# Nanobody variants against a helix-turn-helix regulator from Oscillospiraceae

The surface covered by the nanobody is a patch of helices and adjoining loops on a helix-turn-helix transcriptional regulator from Oscillospiraceae. The target sequence may represent just one domain of that protein. All structures and binding outcomes below are computational estimates, and none has been measured.

Target sequence: MAVCYNKLWKLLIDRGLNKTQLCKEANITTNAMARLGRNEDVRVDVLVKICTVLNCTVDDILEIIPESDLQKRGSQG

Starting nanobody: DVQLQASGGGSVQAGGSLRLSCVASQNISRFGNMGWYRQVPGSQRERVALIFRKYINYAGSVEGRFTISRDNAKNSIYLQMNNLKPEDSAVYYCRATDRGDYWGQGTQVTVSS

Structure prediction before any mutation:
């Protein structure tokens, strides 16, 4: 089972935001954003900061899927 | 639970101006994103303008003519529409999002040539 952040990228598009704007508003590092783009683990405080800025829950930004189903879309961050 | 009330529509001659208002029943500071959409009968709703904090996004067809603004003290967002054209005629809806997705009932804008 692996984490996938495709819901986050779709949410940013719906909100008219880009990754750089999210980094600035959520006060997260470019390293953390790059890890999200690669569907890698991040600290929980990174997720809290993102959800606080976007006024959403963790379920709105990530899903847990089988590693065999993991798509490279958005993962080449 | 959240009510959005859009108003300020009407009929105007081409080149004229209108100001739309959207008042929320709750404090709008809770919403991450607010905006205006429009719909012509038989078509999909189309984005007109979005506001998120200091970031503003306009549809290309209205950039330079329309201005979105937000007033948290009045629980309102506004759309100032200048240099109106007949193709701007539509029902205008306000939208607010947080964990939910909320729409106003709409206000008609009609621009005569």
């Amino acid at each position: 089972m692996a984490v996938c952040y495709n819901k986050l990228w779709k949410l940013l598009i719906d909100r008219g935001l880009n990754k750089t704007q999210l980094c600035k508003e959520a006060n997260i590092t470019t390293n953390a954003m790059a890890r999200l783009g690669r569907n890698e683990d991040v600290r929980v405080d990174v997720l809290v900061k993102i959800c606080t800025v976007l006024n959403c829950t963790v379920d709105d930004i990530l899903e847990i899927i089988p590693e065999s189903d993991l798509q490279k879309r958005g993962s080449q961050g | 639970d959240v009510q959005l009330q859009a108003s300020g529509g009407g009929s105007v001659q081409a080149g004229g101006s209108l100001r739309l208002s959207c008042v929320a029943s709750q404090n709008i500071s809770r919403f991450g994103n607010m905006g205006w959409y429009r719909q012509v009968p038989g078509s999909q709703r189309e984005r007109v303008a979005l506001i998120f904090r200091k970031y503003i996004n306009y549809a290309g067809s209205v950039e330079g003519r329309f201005t979105i603004s937000r007033d948290n003290a009045k629980n309102s967002i506004y759309l100032q529409m200048n240099n109106l054209k007949p193709e701007d005629s539509a029902v205008y809806y306000c939208r607010a999002t947080d964990r939910g997705d909320y729409w106003g009932q709409g206000t008609q804008v009609t621009v005569s040539s």

Residues are numbered sequentially along each chain, without an antibody numbering scheme. The patch comprises target residues D14, R15, Q21, L22, K24, E25, V53 and L54 in helices, and G16, L17, N55, C56 and T57 in loops. Every mutation is in the binder, and each variant is built on and compared with the current lead, the best design up to that point. The starting nanobody is the first lead, although the model cannot place it reliably on the target.

## The three CDR loops

The first variant, N33Y/R95K, is less likely to bind than the start, by the model. It puts a large aromatic ring in CDR1 and keeps a positive charge in CDR3 on a different side chain. Neither design has a dependable pose, so no contact accounts for the difference.

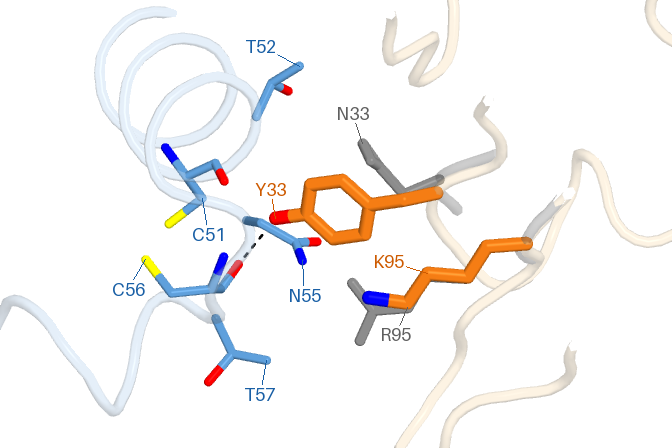
N33Y/R95K near target C51, T52 and N55 to T57, with the old binder laid onto the new pose; old side chains are gray, new ones orange and target residues blue. Dashes in these pictures mark polar contacts in a single prediction; the text follows the consensus of the predictions, so the two can differ.

R95Y is computed to be unfavorable. Tyrosine removes the positive charge from this CDR3 position altogether, and the binder's placement remains uncertain.

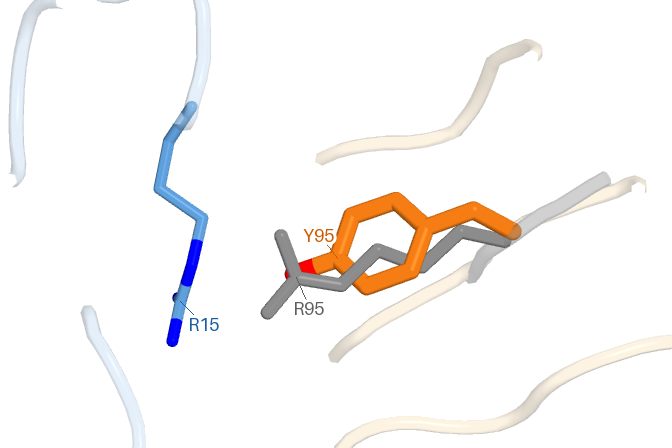
R95Y beside target R15, with the old binder laid onto the new pose.

With F52R/T97V, the modelled interface deteriorates. A hydrophobic ring in CDR2 becomes a charged side chain, while a hydroxyl in CDR3 becomes a methyl group. No reliable binding mode emerges, and the two effects cannot be separated.

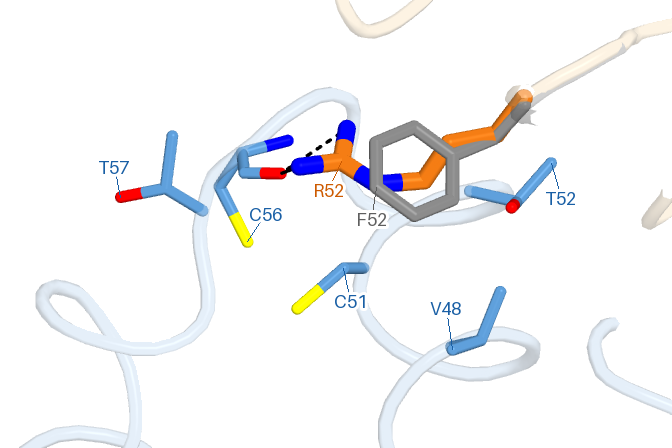
F52R near target V48, C51, T52, C56 and T57, with the old binder laid onto the new pose.

R53K/Y55P is predicted to destabilize the complex. Both mutations lie in CDR2, where lysine preserves a charge and proline removes a ring and restricts the backbone. The pose is again unresolved, and the starting design remains the current lead.

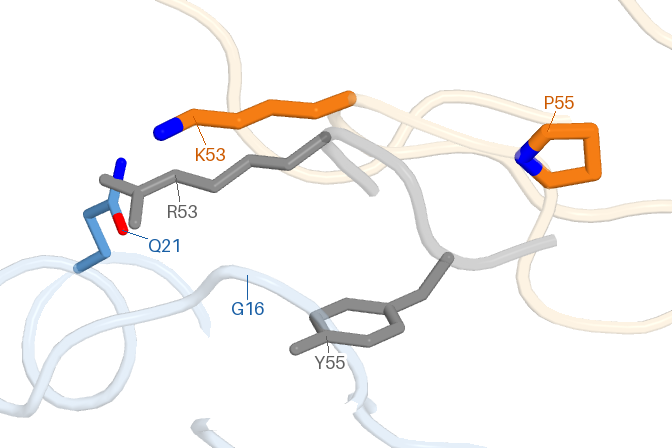
R53K/Y55P near target G16 and Q21, with the old binder laid onto the new pose.

For N33T/G100N, the modelled interface improves. The binder now has a well-defined pose, in which T33 of CDR1 rests against target R15 and hydrogen-bonds to its backbone. Threonine suits such a contact because it offers both a hydroxyl and a methyl group on a short side chain. N100 in CDR3 makes no lasting contact with the target, but it could influence loop shape, so the gain belongs to the pair. This variant becomes the current lead.

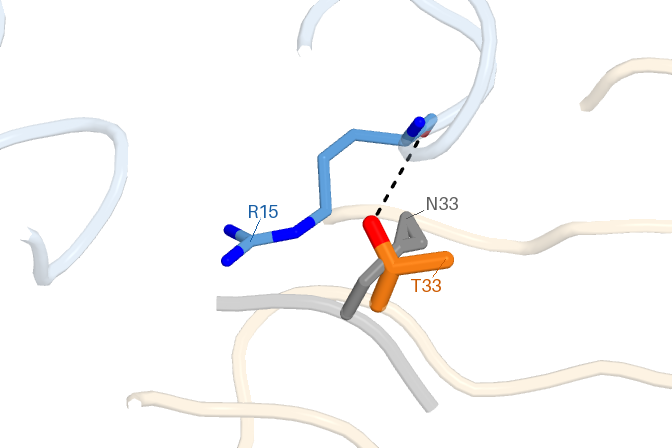
N33T shown with target R15.

G32V leaves the modelled interface about as favorable as before. Glycine at this CDR1 position has no steady contact, whereas valine packs against target L54 and N55. Elsewhere, binder T33 trades its contacts with R15 for packing on target L17, binder R47 and L50 settle against target G16, and binder Y55 leaves L17. The gains and losses may roughly cancel, and the current lead is unchanged.

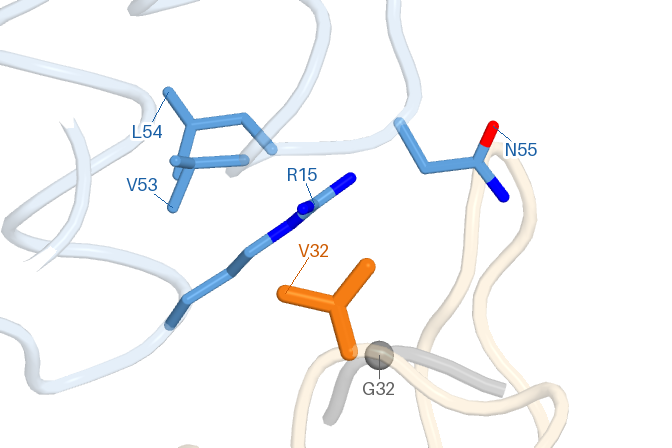
G32V shown with target R15, V53, L54 and N55.

## CDR2, CDR3 and the target stretch from D14 to E25

Y55N is predicted to destabilize the complex severely. In the current lead, this CDR2 tyrosine lies against target L17, Q21 and E25 and hydrogen-bonds to E25. Asparagine can also form hydrogen bonds, but it lacks the reach and broad face of the ring. That probably explains why the variant no longer docks in a defined way.

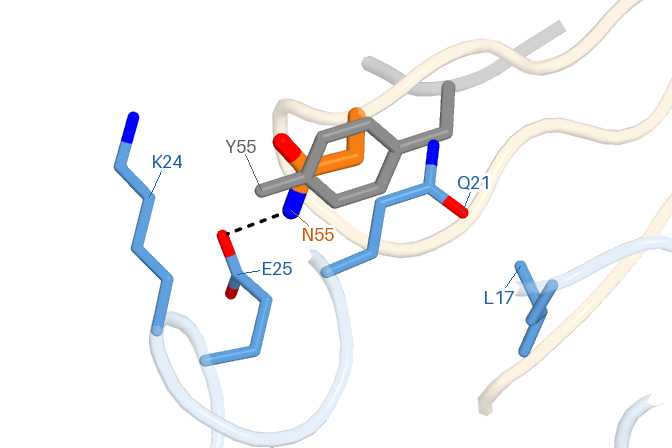
Y55N shown with target L17, Q21, K24 and E25.

The CDR3 pair T97D/D101S is computed to be unfavorable. Binder T97 only grazes target R15, and D101 has no persistent contact. An aspartate at 97 might be expected to pair with R15, but acidic target D14 is also close, and the variant has no reliable pose. The sparse original contacts do not show which mutation is responsible.

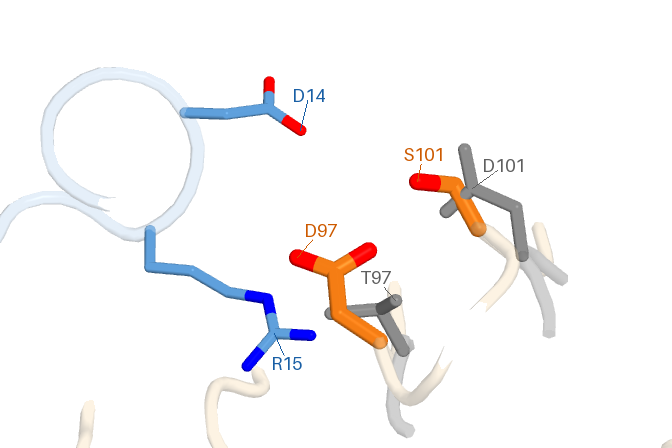
T97D/D101S shown with target D14 and R15.

Y55S/D101S is much less likely to bind, by the model. Serine keeps a hydroxyl at binder position 55 but gives up the ring that covers target L17, Q21 and E25, and the placement becomes uncertain. The result agrees with Y55N, although D101S may contribute.

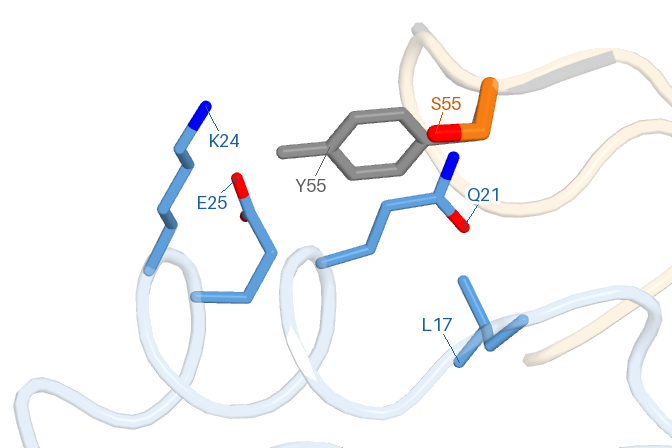
Y55S near target L17, Q21, K24 and E25, with the variant laid onto the earlier design's pose.

The modelled interface deteriorates sharply with R53P/N57S. In the current lead's CDR2, R53 forms a salt bridge with target E25 and N57 packs against target G16. Proline removes the charge and constrains the loop, while serine shortens the side chain at 57. Either could contribute to the loss of a defined pose.

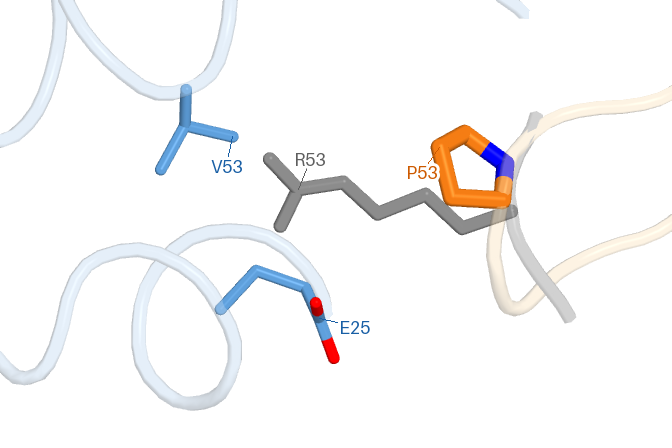
R53P near target E25 and V53, with the variant laid onto the earlier design's pose.

L50F, also in CDR2, is computed to be strongly unfavorable. The leucine makes only glancing contact with target D14, R15 and G16, and with phenylalanine the model cannot settle on a pose. Light contact evidently need not mean spare room, and the rigid ring may crowd the target backbone as it turns out of the helix.

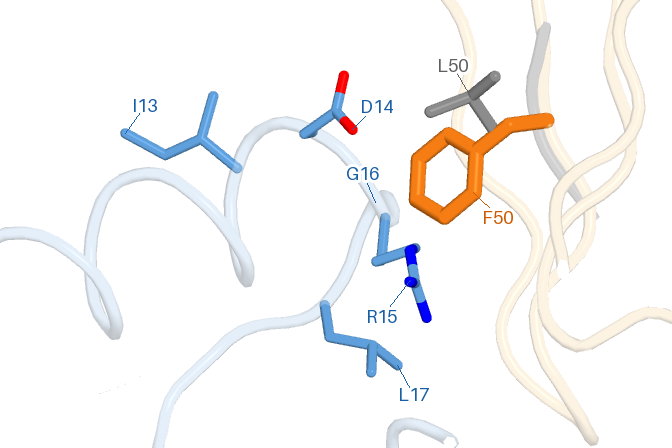
L50F near target I13 to L17, with the variant laid onto the earlier design's pose.

R53H makes binding far less likely, by the model. The salt bridge from binder R53 to target E25 is lost along with any dependable placement. Histidine is shorter than arginine and mostly uncharged at neutral pH, so this single mutation suggests that E25 needs a long, positive partner. The current lead is still N33T/G100N.

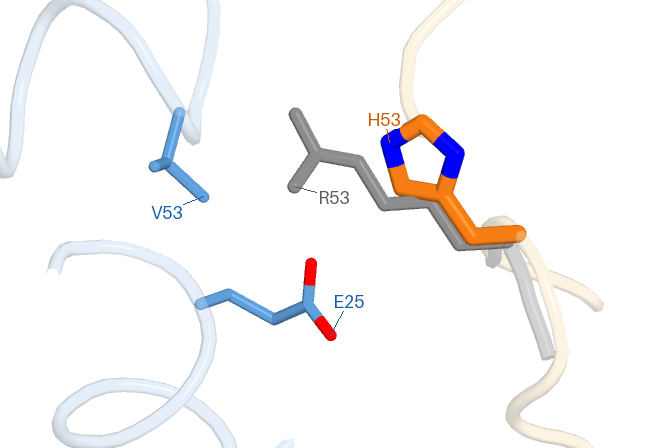
R53H shown with target E25 and V53.

## CDR1, CDR2 and the target loops

G32V/I56L is predicted to stabilize the complex and becomes the current lead. Binder V32 again packs against target L54 and N55, with the same rearrangement seen for G32V alone: T33 moves from target R15 to L17, R47 and L50 meet target G16, and Y55 leaves L17. Since G32V alone is about neutral, the extra benefit appears to come from I56L in this background. Neither isoleucine nor leucine at this CDR2 position steadily touches the target, so the contacts do not explain it.

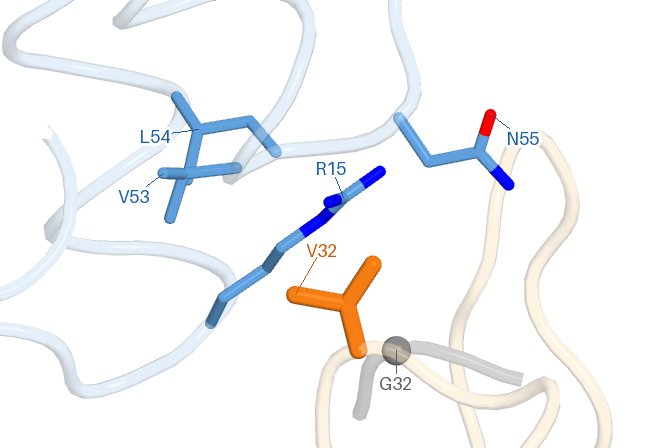
G32V shown with target R15, V53, L54 and N55.

With L50V, the modelled interface improves greatly. Leucine packs against target G16, whereas the shorter valine merely brushes R15. Binder Y37, in the framework, gains a hydrogen bond to the backbone of target D14, and binder N57 gains one to the backbone of G16, while T97 loses its packing on R15. A smaller side chain probably lets these neighbors approach the target backbone, an interpretation that also fits the result for the larger phenylalanine. L50V is carried forward.

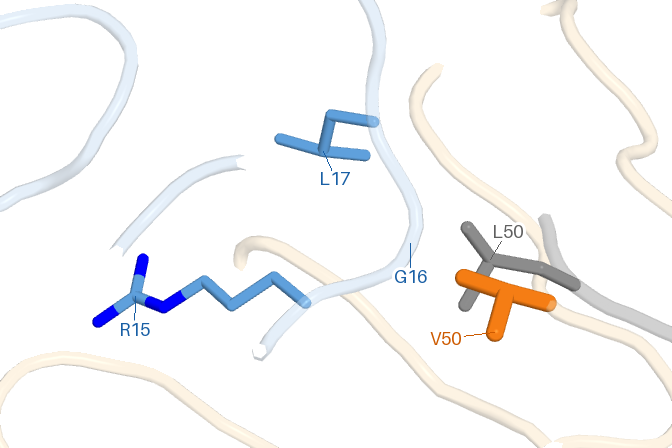
L50V shown with target R15, G16 and L17.

V50L/Y55S is predicted to destabilize the complex markedly. The restored leucine returns to target G16, the backbone hydrogen bonds made by binder Y37 and N57 disappear, and N57 also loses its hydrogen bond to target Q21. Binder S55 still packs against and hydrogen-bonds to target E25, including through backbone, but it does not cover Q21 as tyrosine does.

New contacts from binder F52 to target L54, binder R53 to target V53 and binder K54 to target E25 fail to compensate. Reversing L50V is expected to be costly by itself, so the share due to serine is unclear.

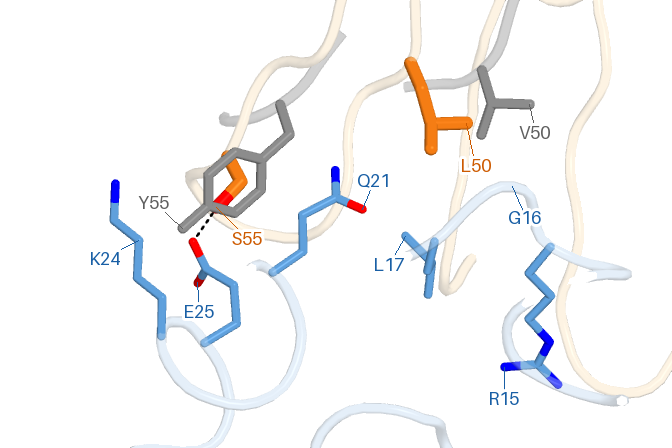
V50L/Y55S shown with target R15, G16, L17, Q21, K24 and E25.

## CDR3 and the central contacts of CDR2

R95H is computed to be unfavorable. In the current lead, this CDR3 arginine forms a salt bridge with target D14 and a hydrogen bond to its backbone, whereas histidine makes no sustained contact. Arginine's length and guanidinium group plausibly let it serve both roles. The earlier variants carrying lysine or tyrosine here are consistent with that preference, though their poses are uncertain and the lysine comes with a second mutation.

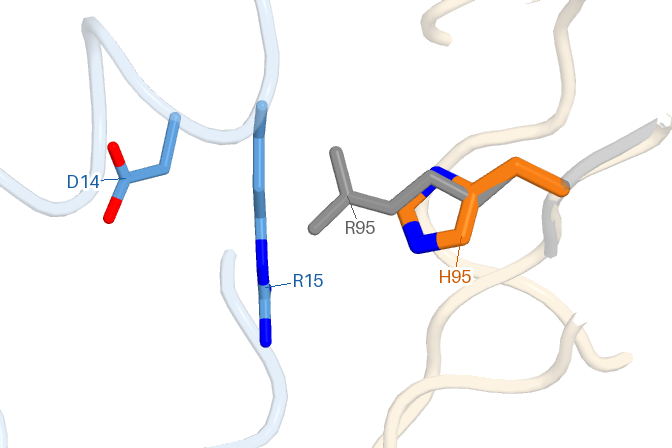
R95H shown with target D14 and R15.

The modelled interface deteriorates severely with F52P. This CDR2 phenylalanine packs against target L17, Q21, E25 and V53, bridging two separate segments of the chain. Proline cannot span that surface and may also distort the loop, and the variant has no well-defined pose.

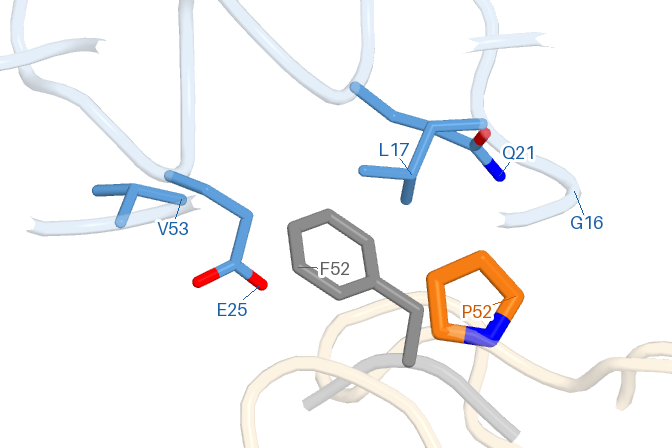
F52P shown with target G16, L17, Q21, E25 and V53.

D98S/R99W is more likely to bind, by the model, and becomes the current lead. In CDR3, S98 keeps the backbone hydrogen bond that D98 makes to target R15. Binder R99 packs only against target N55, whereas W99 extends to C56 as well, and binder T97 regains its packing on R15. The broad indole ring may cover this target loop better than a flexible arginine, but neither mutation is tested alone.

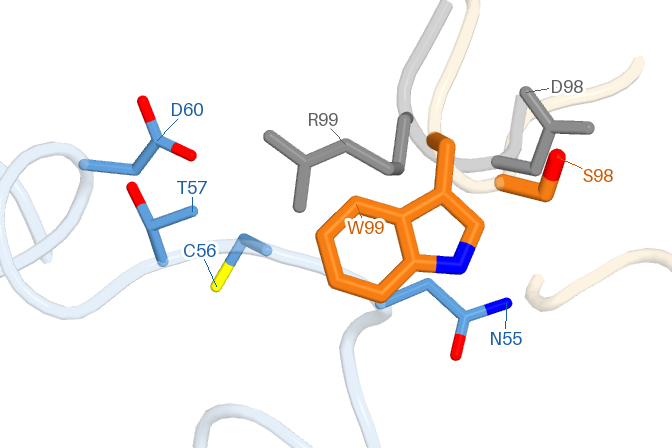
D98S/R99W shown with target N55, C56, T57 and D60.

## The whole interface

The best design overall carries G32V/N33T/L50V/I56L/D98S/R99W/G100N. It has a confidently modelled interface and is predicted to be far more likely to bind than the starting nanobody.

Final nanobody: DVQLQASGGGSVQAGGSLRLSCVASQNISRFVTMGWYRQVPGSQRERVAVIFRKYLNYAGSVEGRFTISRDNAKNSIYLQMNNLKPEDSAVYYCRATSWNDYWGQGTQVTVSS

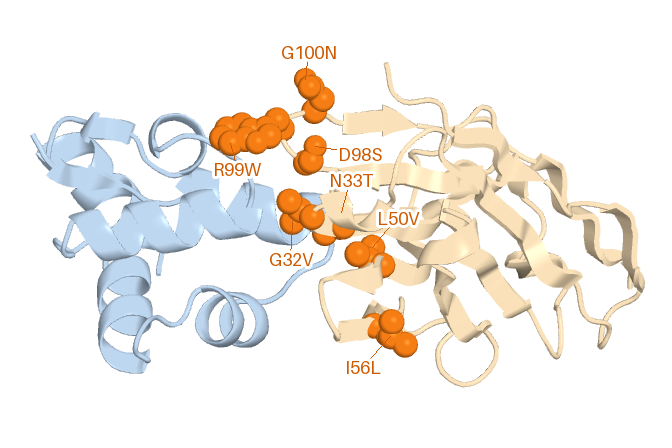
The final complex, with the target in pale blue, the binder in pale orange and side chains that differ from the start as orange spheres.

The predictions favor long, positively charged partners for the target's acidic residues: binder R53 for E25 and binder R95 for D14. Histidine does not substitute at either position. They also favor aromatic rings across the target helix bearing Q21 and E25, with binder F52 reaching on to target L17 and V53, and binder Y55 adding a hydrogen bond to E25.

Near target D14 to G16, the preference is for a small hydrophobic residue at binder position 50. Valine appears to leave room for binder Y37 and N57 to hydrogen-bond to the target backbone, with N57 also engaging Q21. Around this core, binder T33 rests on target L17, binder T97 and S98 meet target R15, and binder V32 and W99 cover target L54 to C56. Support for those outer residues is weaker, because the mutations among them are favorable only in combinations.

The changes to avoid, according to the model, are added bulk at binder position 50, small polar replacements for Y55, proline at the CDR2 contact positions, and loss of either arginine that pairs with a target carboxylate.